Biochemist: The target is a DUF4283 domain-containing protein from Sesamum: MARRVWIAGFYVVGRVLSSKPFHPEALQSTLRMAFNPGKGMDFKMIEGDRFLLQFFHSLDRERVLARSPWAYDKNLVILAPVDYEDNPNLVDFKFL

The starting design is an 82-residue minibinder: MLKKAYERFMKKYGKDMSEEQKKALKKIYDTLKEVFEKGYIKDEEAAEVVNSLMIEFKHRGGKADFQASYENVKGLYEKNEQ

Predicted complex (target, then binder):
């Protein structure tokens, strides 16, 4: 029995390293196939041409992060974990 | 930007990394440098890869293999060479 949906949620924010536009539906399809999450995955576009993934089992997120960065076409896809309490729009892949 | 990102990662977390982790991260850095020099990726984008790995390393409490990450970066380089 699930204890709490918020605690069970496992989030990842990601970005495709490309100056070209991409199709979110095609990206989502490709990621689901590549990640093959055992307990499923949700996908949502967020601000700044980034996306948010929600996994429902910690091992699914761990597997995906452990093999990051991923390839999409001829571009890299970078990922970062996000705690459910964080604002994924504030994740900054650049350092100053 | 790539070099600075790598140096920052090593300065901040180098003491918490095993020799195997350091070696793997160095391979990733060297490969990203080649990818950047060949024009397959921008310096900024290569730096973002290193930064994402540092965020992952911190979040996972220092439990990072990096070997699969290296293989993926190497695979991208090889795909662009074809």
């Amino acid at each position: 029995m699930a204890r709490r949906v918020w605690i069970a949620g496992f989030y990842v924010v990601g970005r495709v390293l490309s100056s070209k536009p991409f199709h979110p539906e095609a990206l989502q399809s490709t990621l689901r196939m590549a990640f093959n999450p055992g307990k499923g995955m949700d996908f949502k576009m967020i601000e700044g041409d980034r996306f948010l993934l929600q996994f429902f089992h910690s091992l699914d997120r761990e597997r995906v992060l452990a093999r990051s960065p991923w390839a999409y076409d001829k571009n890299l896809v970078i990922l970062a974990p996000v705690d459910y309490e964080d604002n994924p729009n504030l994740v900054d892949f650049k350092f100053l | 930007m790539l070099k600075k990102a790598y140096e920052r990662f090593m300065k901040k977390y180098g003491k918490d990394m095993s020799e195997e982790q350091k070696k793997a991260l160095k391979k990733i850095y060297d490969t990203l440098k080649e990818v950047f020099e060949k024009g397959y990726i921008k310096d900024e984008e290569a730096a973002e890869v290193v930064n994402s790995l540092m965020i992952e390393f911190k979040h996972r409490g220092g439990k990072a293999d990096f070997q699969a990450s290296y293989e993926n970066v190497k695979g991208l380089y090889e795909k662009n060479e074809q």

How does it sit?

Structural biologist: Every structure and outcome here is computed, with no measurement behind it. The binder mainly uses helices 3 and 4. On helix 3, Glu48 and Arg60 form salt bridges with target Arg15 and Glu62, while Val49 rests against target Pro69 and Ile78. On helix 4, Ser69 and Asn72 hydrogen-bond to the target backbone from Arg67 to Pro69.

Biochemist: What is the expected effect of p.Val49Tyr/p.Ser69Met on binding?

Structural biologist: It is expected to diminish binding greatly, and no reliable complex emerges. Tyrosine may be too large for the space beside target Pro69 and Ile78, and methionine lacks the hydroxyl that bonds to the backbone of target Ser68. Either could be responsible.

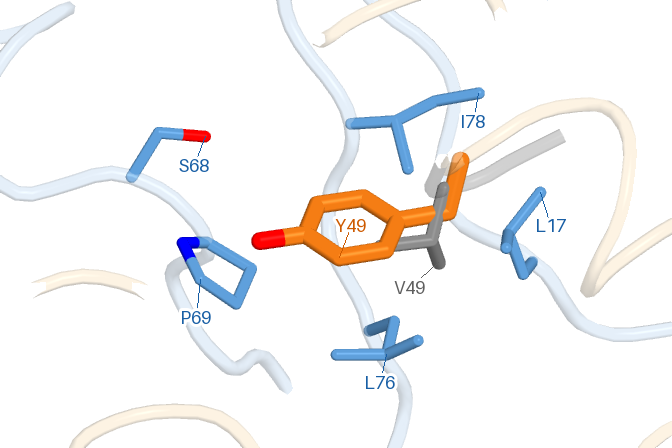
Binder p.Val49Tyr, with the old side chain gray, the new one orange, and target residues including Pro69 and Ile78 blue. Dashes in these pictures mark polar contacts in a single prediction; the description keeps to bonds found in a majority of the models.

Biochemist: Tell me whether p.Ser69Arg/p.Asn80Thr changes binding.

Structural biologist: It strengthens predicted binding and becomes the baseline. Binder Arg69 trades serine's bond to target Ser68 for one to the backbone of target Leu65, and lies against target Ala66. Binder Asn80 only grazes target Lys74, and threonine finds no lasting partner. Arginine's reach may explain the gain, though it isn't tested alone.

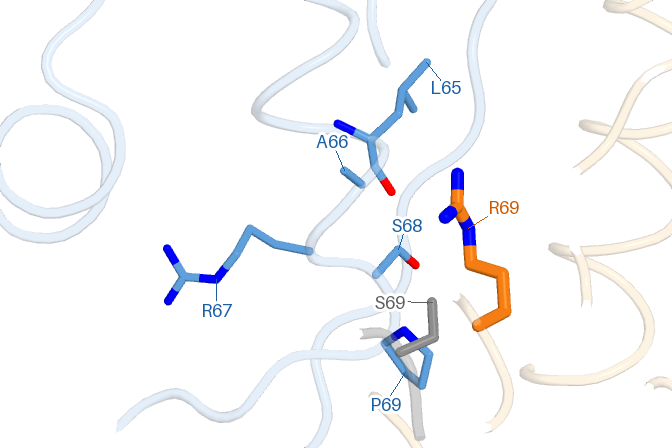
Binder p.Ser69Arg beside target Leu65, Ala66 and Ser68.

Biochemist: Give a verdict on p.Glu56Phe: tighter, looser or the same?

Structural biologist: Much looser, by prediction, with no dependable docking. In the baseline, binder Glu56 on helix 3 touches target Pro81. A rigid aromatic ring may not fit there.

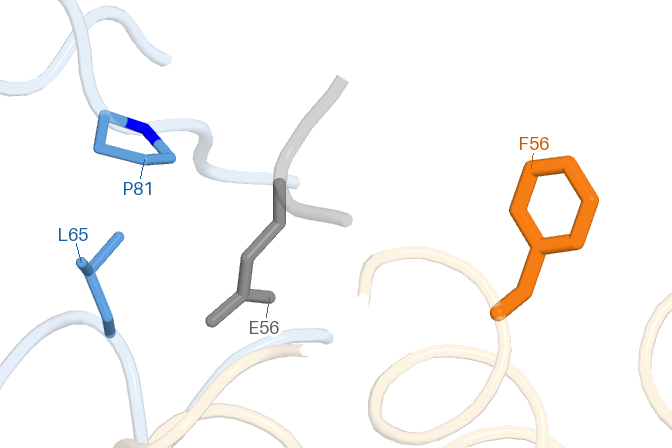
Binder p.Glu56Phe laid onto the baseline pose, near target Leu65 and Pro81.

Biochemist: Does p.Glu56Met/p.His59Lys enhance binding?

Structural biologist: No, predicted binding falls sharply, and the binder's placement becomes uncertain. Both original residues touch target Pro81, and binder His59 also meets target Val82 and hydrogen-bonds to target Asp83. Two flexible chains may fail to reproduce that fit.

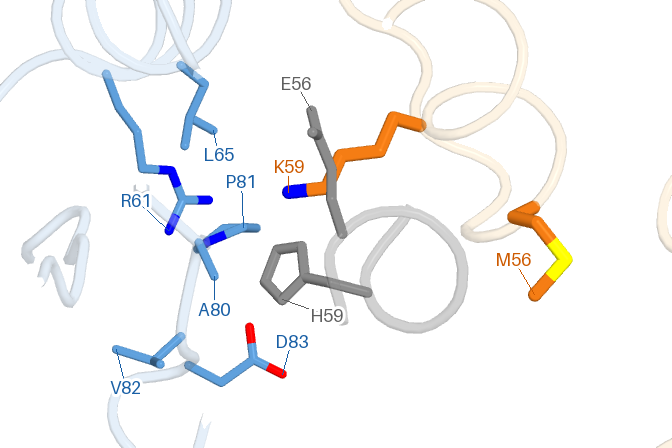
Binder p.Glu56Met/p.His59Lys laid onto the baseline pose, near target Pro81, Val82 and Asp83.

Biochemist: Where does p.Arg60Leu/p.Leu76Val land relative to the baseline?

Structural biologist: Below it in predicted binding. Binder position 60 loses its salt bridge to target Glu62 and gains nothing steady in return. On helix 4, the shorter Val76 keeps target Ala71 but exchanges target Pro69 and Trp70 for target Leu76. Either change could carry the cost.

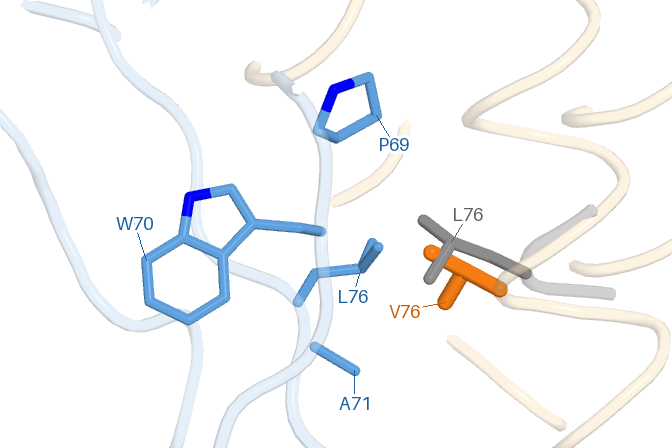
Binder p.Leu76Val among target Pro69, Trp70, Ala71 and Leu76.

Biochemist: After p.Ile41Thr/p.Ser52Arg, how well does it bind?

Structural biologist: Probably far less well, as no convincing complex is predicted. Binder Ile41, in a loop, only brushes target Leu76, whereas binder Ser52 sits against target Ile78 and Phe93. I suspect that hydrophobic patch cannot accommodate a long, charged arginine.

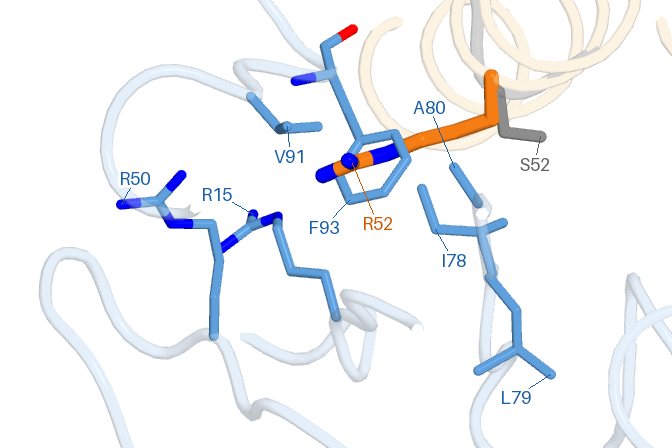
Binder p.Ser52Arg laid onto the baseline pose, near target Arg15, Ile78 and Phe93.

Biochemist: What should I expect from p.Arg8Gln/p.Glu48Arg/p.Arg60Trp/p.Tyr77Ala?

Structural biologist: Greatly diminished binding is expected, without a trustworthy arrangement. The variant removes the salt-bridge partners of target Arg15 and Glu62, and binder Arg48 could repel the former. It also replaces the side chains touching target Leu96 and Leu76, so the blame can't be assigned.

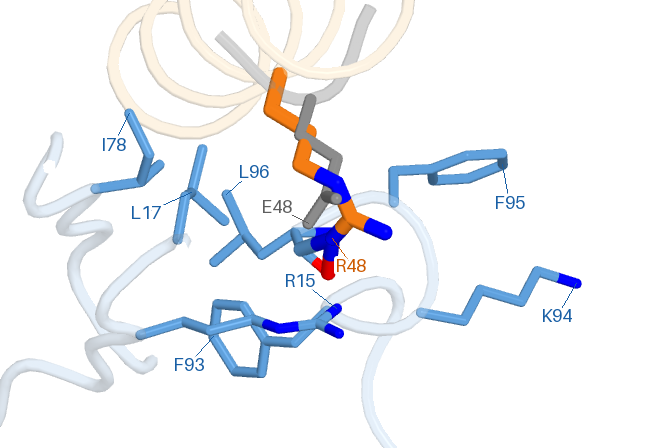
Binder p.Glu48Arg near target Arg15, Phe93 and Lys94.

Biochemist: Tell me whether p.Glu56Asn changes binding.

Structural biologist: It compromises predicted binding. Binder Asn56 leaves target Pro81 and hydrogen-bonds to the backbone of target Leu79. Meanwhile, binder Glu45 and Glu48 lose target Leu17, and binder Ile55 loses target Phe93. Those losses may outweigh the new bonding.

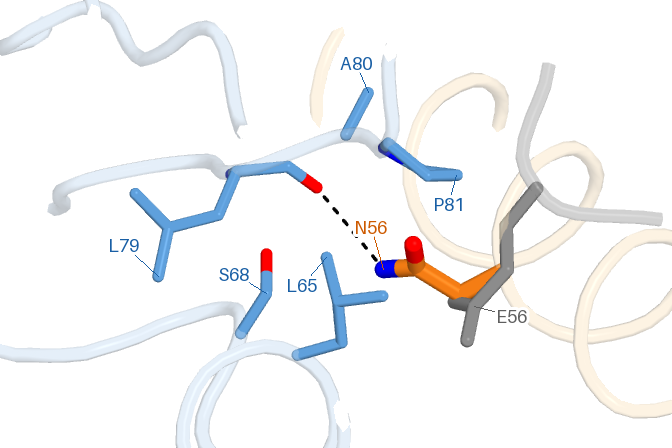
Binder p.Glu56Asn beside target Leu65, Leu79 and Pro81.

Biochemist: And p.Glu56Asn/p.Arg69Ser/p.Leu76Val/p.Thr80Asn: tighter, looser or the same?

Structural biologist: Much tighter in the prediction, making this the baseline. Binder Asn56 bonds to the backbone of target Leu79 and now also touches target Leu65. The restored Ser69 and Asn80 bond to the target backbone at Ser68 and Lys74, while binder Val76 nestles against target Ala71, Asn75 and Leu76.

Only Asn56 and Val76 now differ from the start, and each also appears in a losing variant. Their value seems to depend on their neighbours; perhaps shorter side chains let both helices settle together.

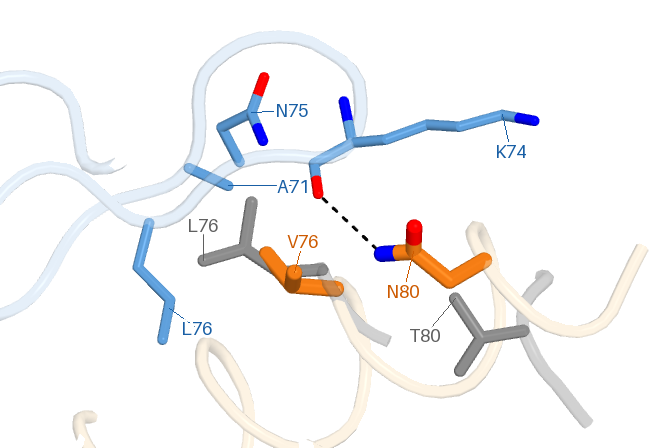
Binder p.Leu76Val/p.Thr80Asn near target Ala71, Lys74 and Leu76, with the old binder laid onto the new pose.

Biochemist: Does p.Arg60Leu alone enhance binding?

Structural biologist: Yes, it enhances predicted binding and is carried forward. Binder Leu60 gives up the salt bridge and backbone hydrogen bond to target Glu62, but keeps arginine's packing against target Glu62, Leu65 and Ala66. Nonpolar contact with this helix apparently matters more than charge. In the earlier variant leucine makes no such contact, which may explain the different result.

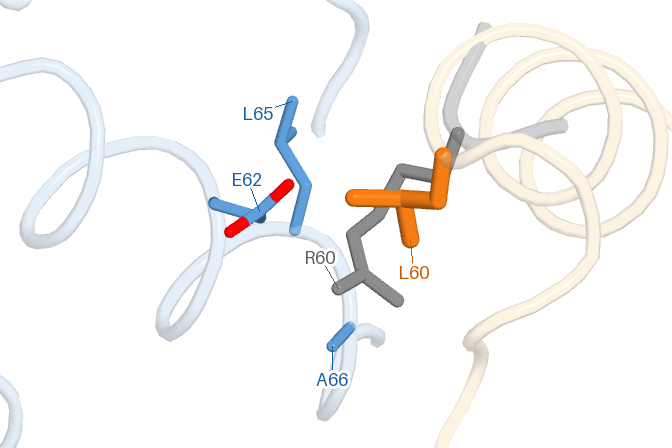
Binder p.Arg60Leu against target Glu62, Leu65 and Ala66.

Biochemist: Where does p.Val49Ile/p.Asn56Leu/p.Asn72Phe/p.Val76Met land?

Structural biologist: Far below the baseline, with no credible binding mode predicted. Binder Asn56 and Asn72 lose the amides that bond to the target backbone, and both valines grow at sites that are already packed. Lost bonds and crowding are both plausible causes.

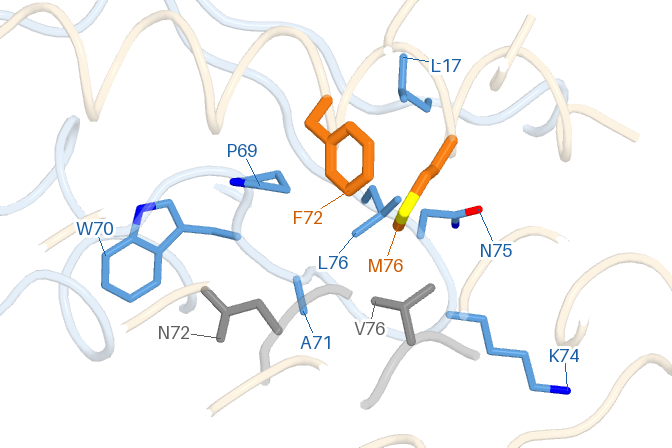
Binder p.Asn72Phe/p.Val76Met laid onto the baseline pose, near target Pro69, Trp70 and Leu76.

Biochemist: After p.His59Met/p.Asn72Leu/p.Val73Ile/p.Asn80Leu, how well does it bind?

Structural biologist: About as well as before, by prediction, so the baseline stays. Binder Leu72 and Leu80 forfeit backbone bonds, but the first lies along target Pro69, Trp70 and Ala71, and the second still touches target Lys74. Binder Met59 adds target Leu65, and binder Ile73 keeps valine's partners. New packing may offset the lost bonds.

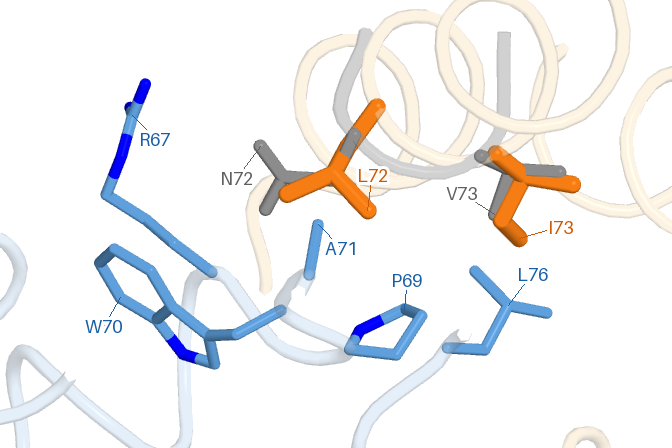
Binder p.Asn72Leu/p.Val73Ile beside target Pro69, Trp70 and Ala71.

Biochemist: What is the expected effect of p.Lys63Met?

Structural biologist: Essentially none is expected, and it isn't kept. Either side chain in this binder loop only skims target Ala66, so its chemistry probably matters little.

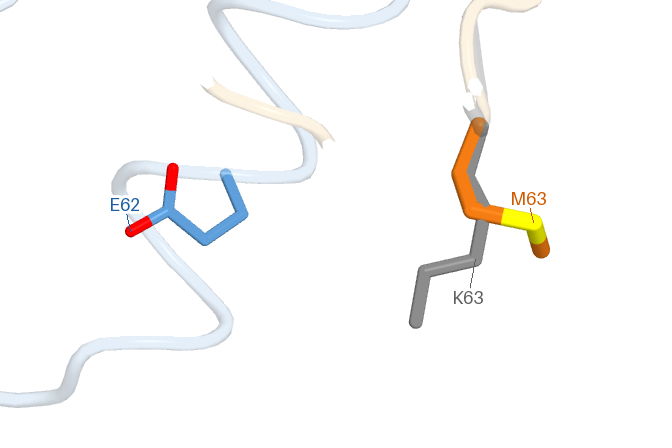
Binder p.Lys63Met with target Glu62.

Biochemist: Tell me whether p.Leu32Lys/p.Ala68Thr changes binding.

Structural biologist: Predicted binding is compromised, and the direct contacts don't explain why. Binder position 32, on helix 2, still grazes target Leu76, and position 68 still meets target Arg67. Elsewhere, binder Val49 and Leu53 lose target Pro69, which suggests a shift in how the helices sit.

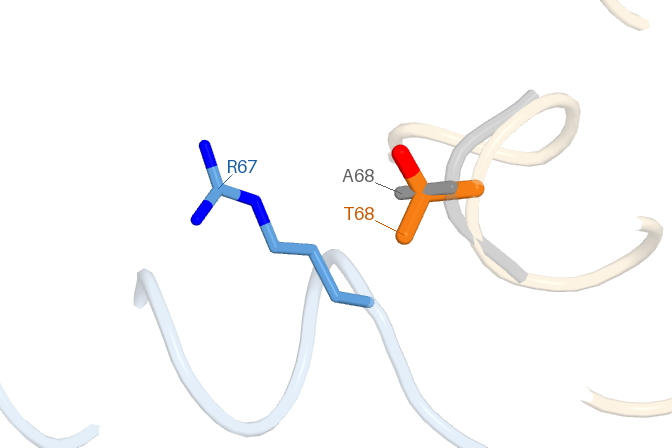
Binder p.Ala68Thr beside target Arg67.

Biochemist: Your verdict on p.Leu60Ala/p.Asp65Leu?

Structural biologist: Looser, as modelled. Binder Ala60 no longer reaches target Glu62, Leu65 and Ala66. Replacing Asp65 in the binder's loop removes a salt bridge to target Arg67, and a bond between the binder backbone and that of target Ala66 goes too. Both substitutions could contribute.

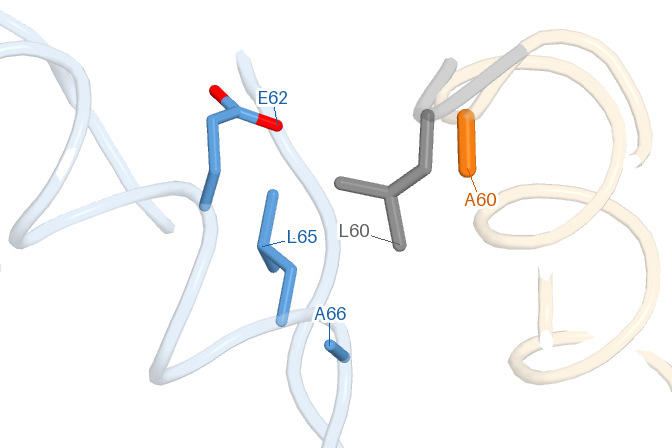
Binder p.Leu60Ala near target Glu62, Leu65 and Ala66.

Biochemist: Does p.Glu48Ile/p.Asn51Val/p.Leu53Val/p.Leu60Phe enhance binding?

Structural biologist: No, it greatly reduces predicted binding. Binder Ile48 and Val51 touch target Phe95, but give up the salt bridge to target Arg15 and the backbone bond to target Lys94. Binder Val53 scarcely reaches target Pro69, while Phe60 keeps leucine's partners. The losses probably add up along helix 3.

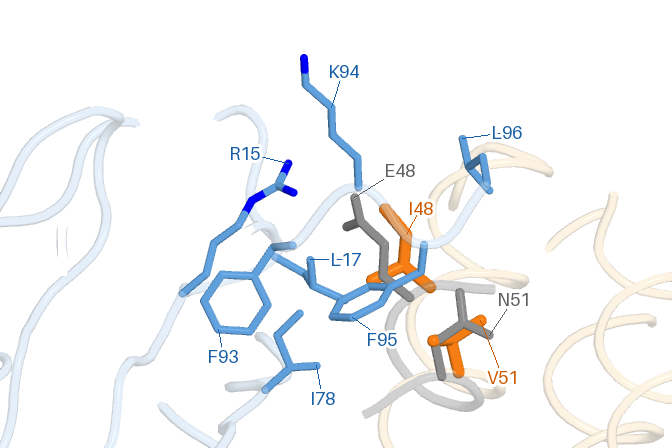
Binder p.Glu48Ile/p.Asn51Val near target Arg15, Lys94 and Phe95.

Biochemist: Where does p.Asn72Phe/p.Lys79Tyr land?

Structural biologist: Far below the baseline, with no settled placement predicted. Binder Asn72 bonds to the backbone of target Arg67 and Pro69, and binder Lys79 leans on target Lys74. Since one variant tolerates leucine at 72, aromatic bulk seems a likelier problem than lost bonds, though the tyrosine may contribute.

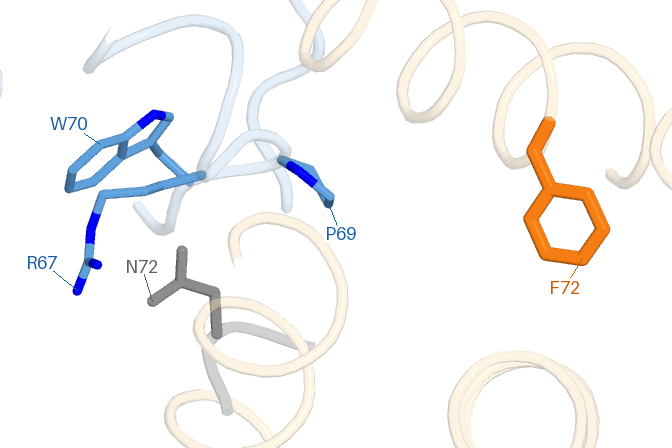
Binder p.Asn72Phe laid onto the baseline pose, near target Arg67, Pro69 and Trp70.

Biochemist: After p.Glu45Asp/p.Glu48Leu, how well does it bind?

Structural biologist: Probably about as well, the prediction says, and the baseline stands. Binder Asp45 still touches target Leu17. Binder Leu48 loses the salt bridge to target Arg15 but stays against target Phe93 and Lys94, suggesting that this packing can suffice.

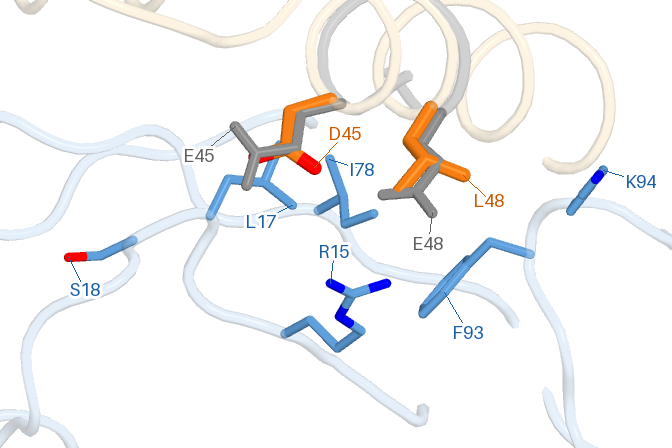
Binder p.Glu45Asp/p.Glu48Leu near target Arg15, Leu17 and Phe93.

Biochemist: Which design is best overall?

Structural biologist: The one carrying p.Glu56Asn/p.Arg60Leu/p.Leu76Val, which has a confidently modelled interface and is predicted to bind far better than the start: MLKKAYERFMKKYGKDMSEEQKKALKKIYDTLKEVFEKGYIKDEEAAEVVNSLMINFKHLGGKADFQASYENVKGVYEKNEQ

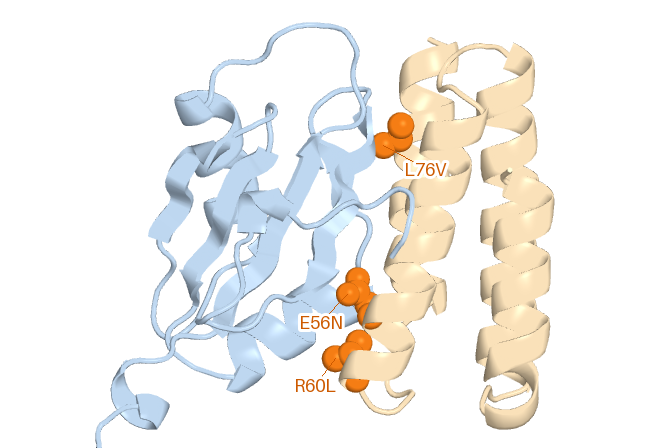
The final complex, with the target pale blue, the binder pale orange and side chains that differ from the start as orange spheres.

Biochemist: So what does this target want from a binder?

Structural biologist: The predictions favor compact polar side chains facing its exposed backbone, with aliphatic packing alongside. Binder Asn56, Ser69, Asn72 and Asn80 supply backbone hydrogen bonds, although one variant with leucines at 72 and 80 holds level. Binder Val49, Leu53 and Val73 surround target Pro69, Leu60 covers the target helix at Leu65 and Ala66, and Val76 fits against target Ala71 and Leu76. Binder Asn56 and Val76 are favored together, in the company of Ser69 and Asn80.

Binder position 48 appears to need contact with target Phe93 and Lys94, from glutamate or leucine, and binder Asp65 seems worth keeping opposite target Arg67. The predictions disfavor phenylalanine at binder position 56. With less certainty, because those substitutions come in groups, they also disfavor aromatics at 49 and 72, arginine at 48 and 52, and shorter side chains at 53 and 60.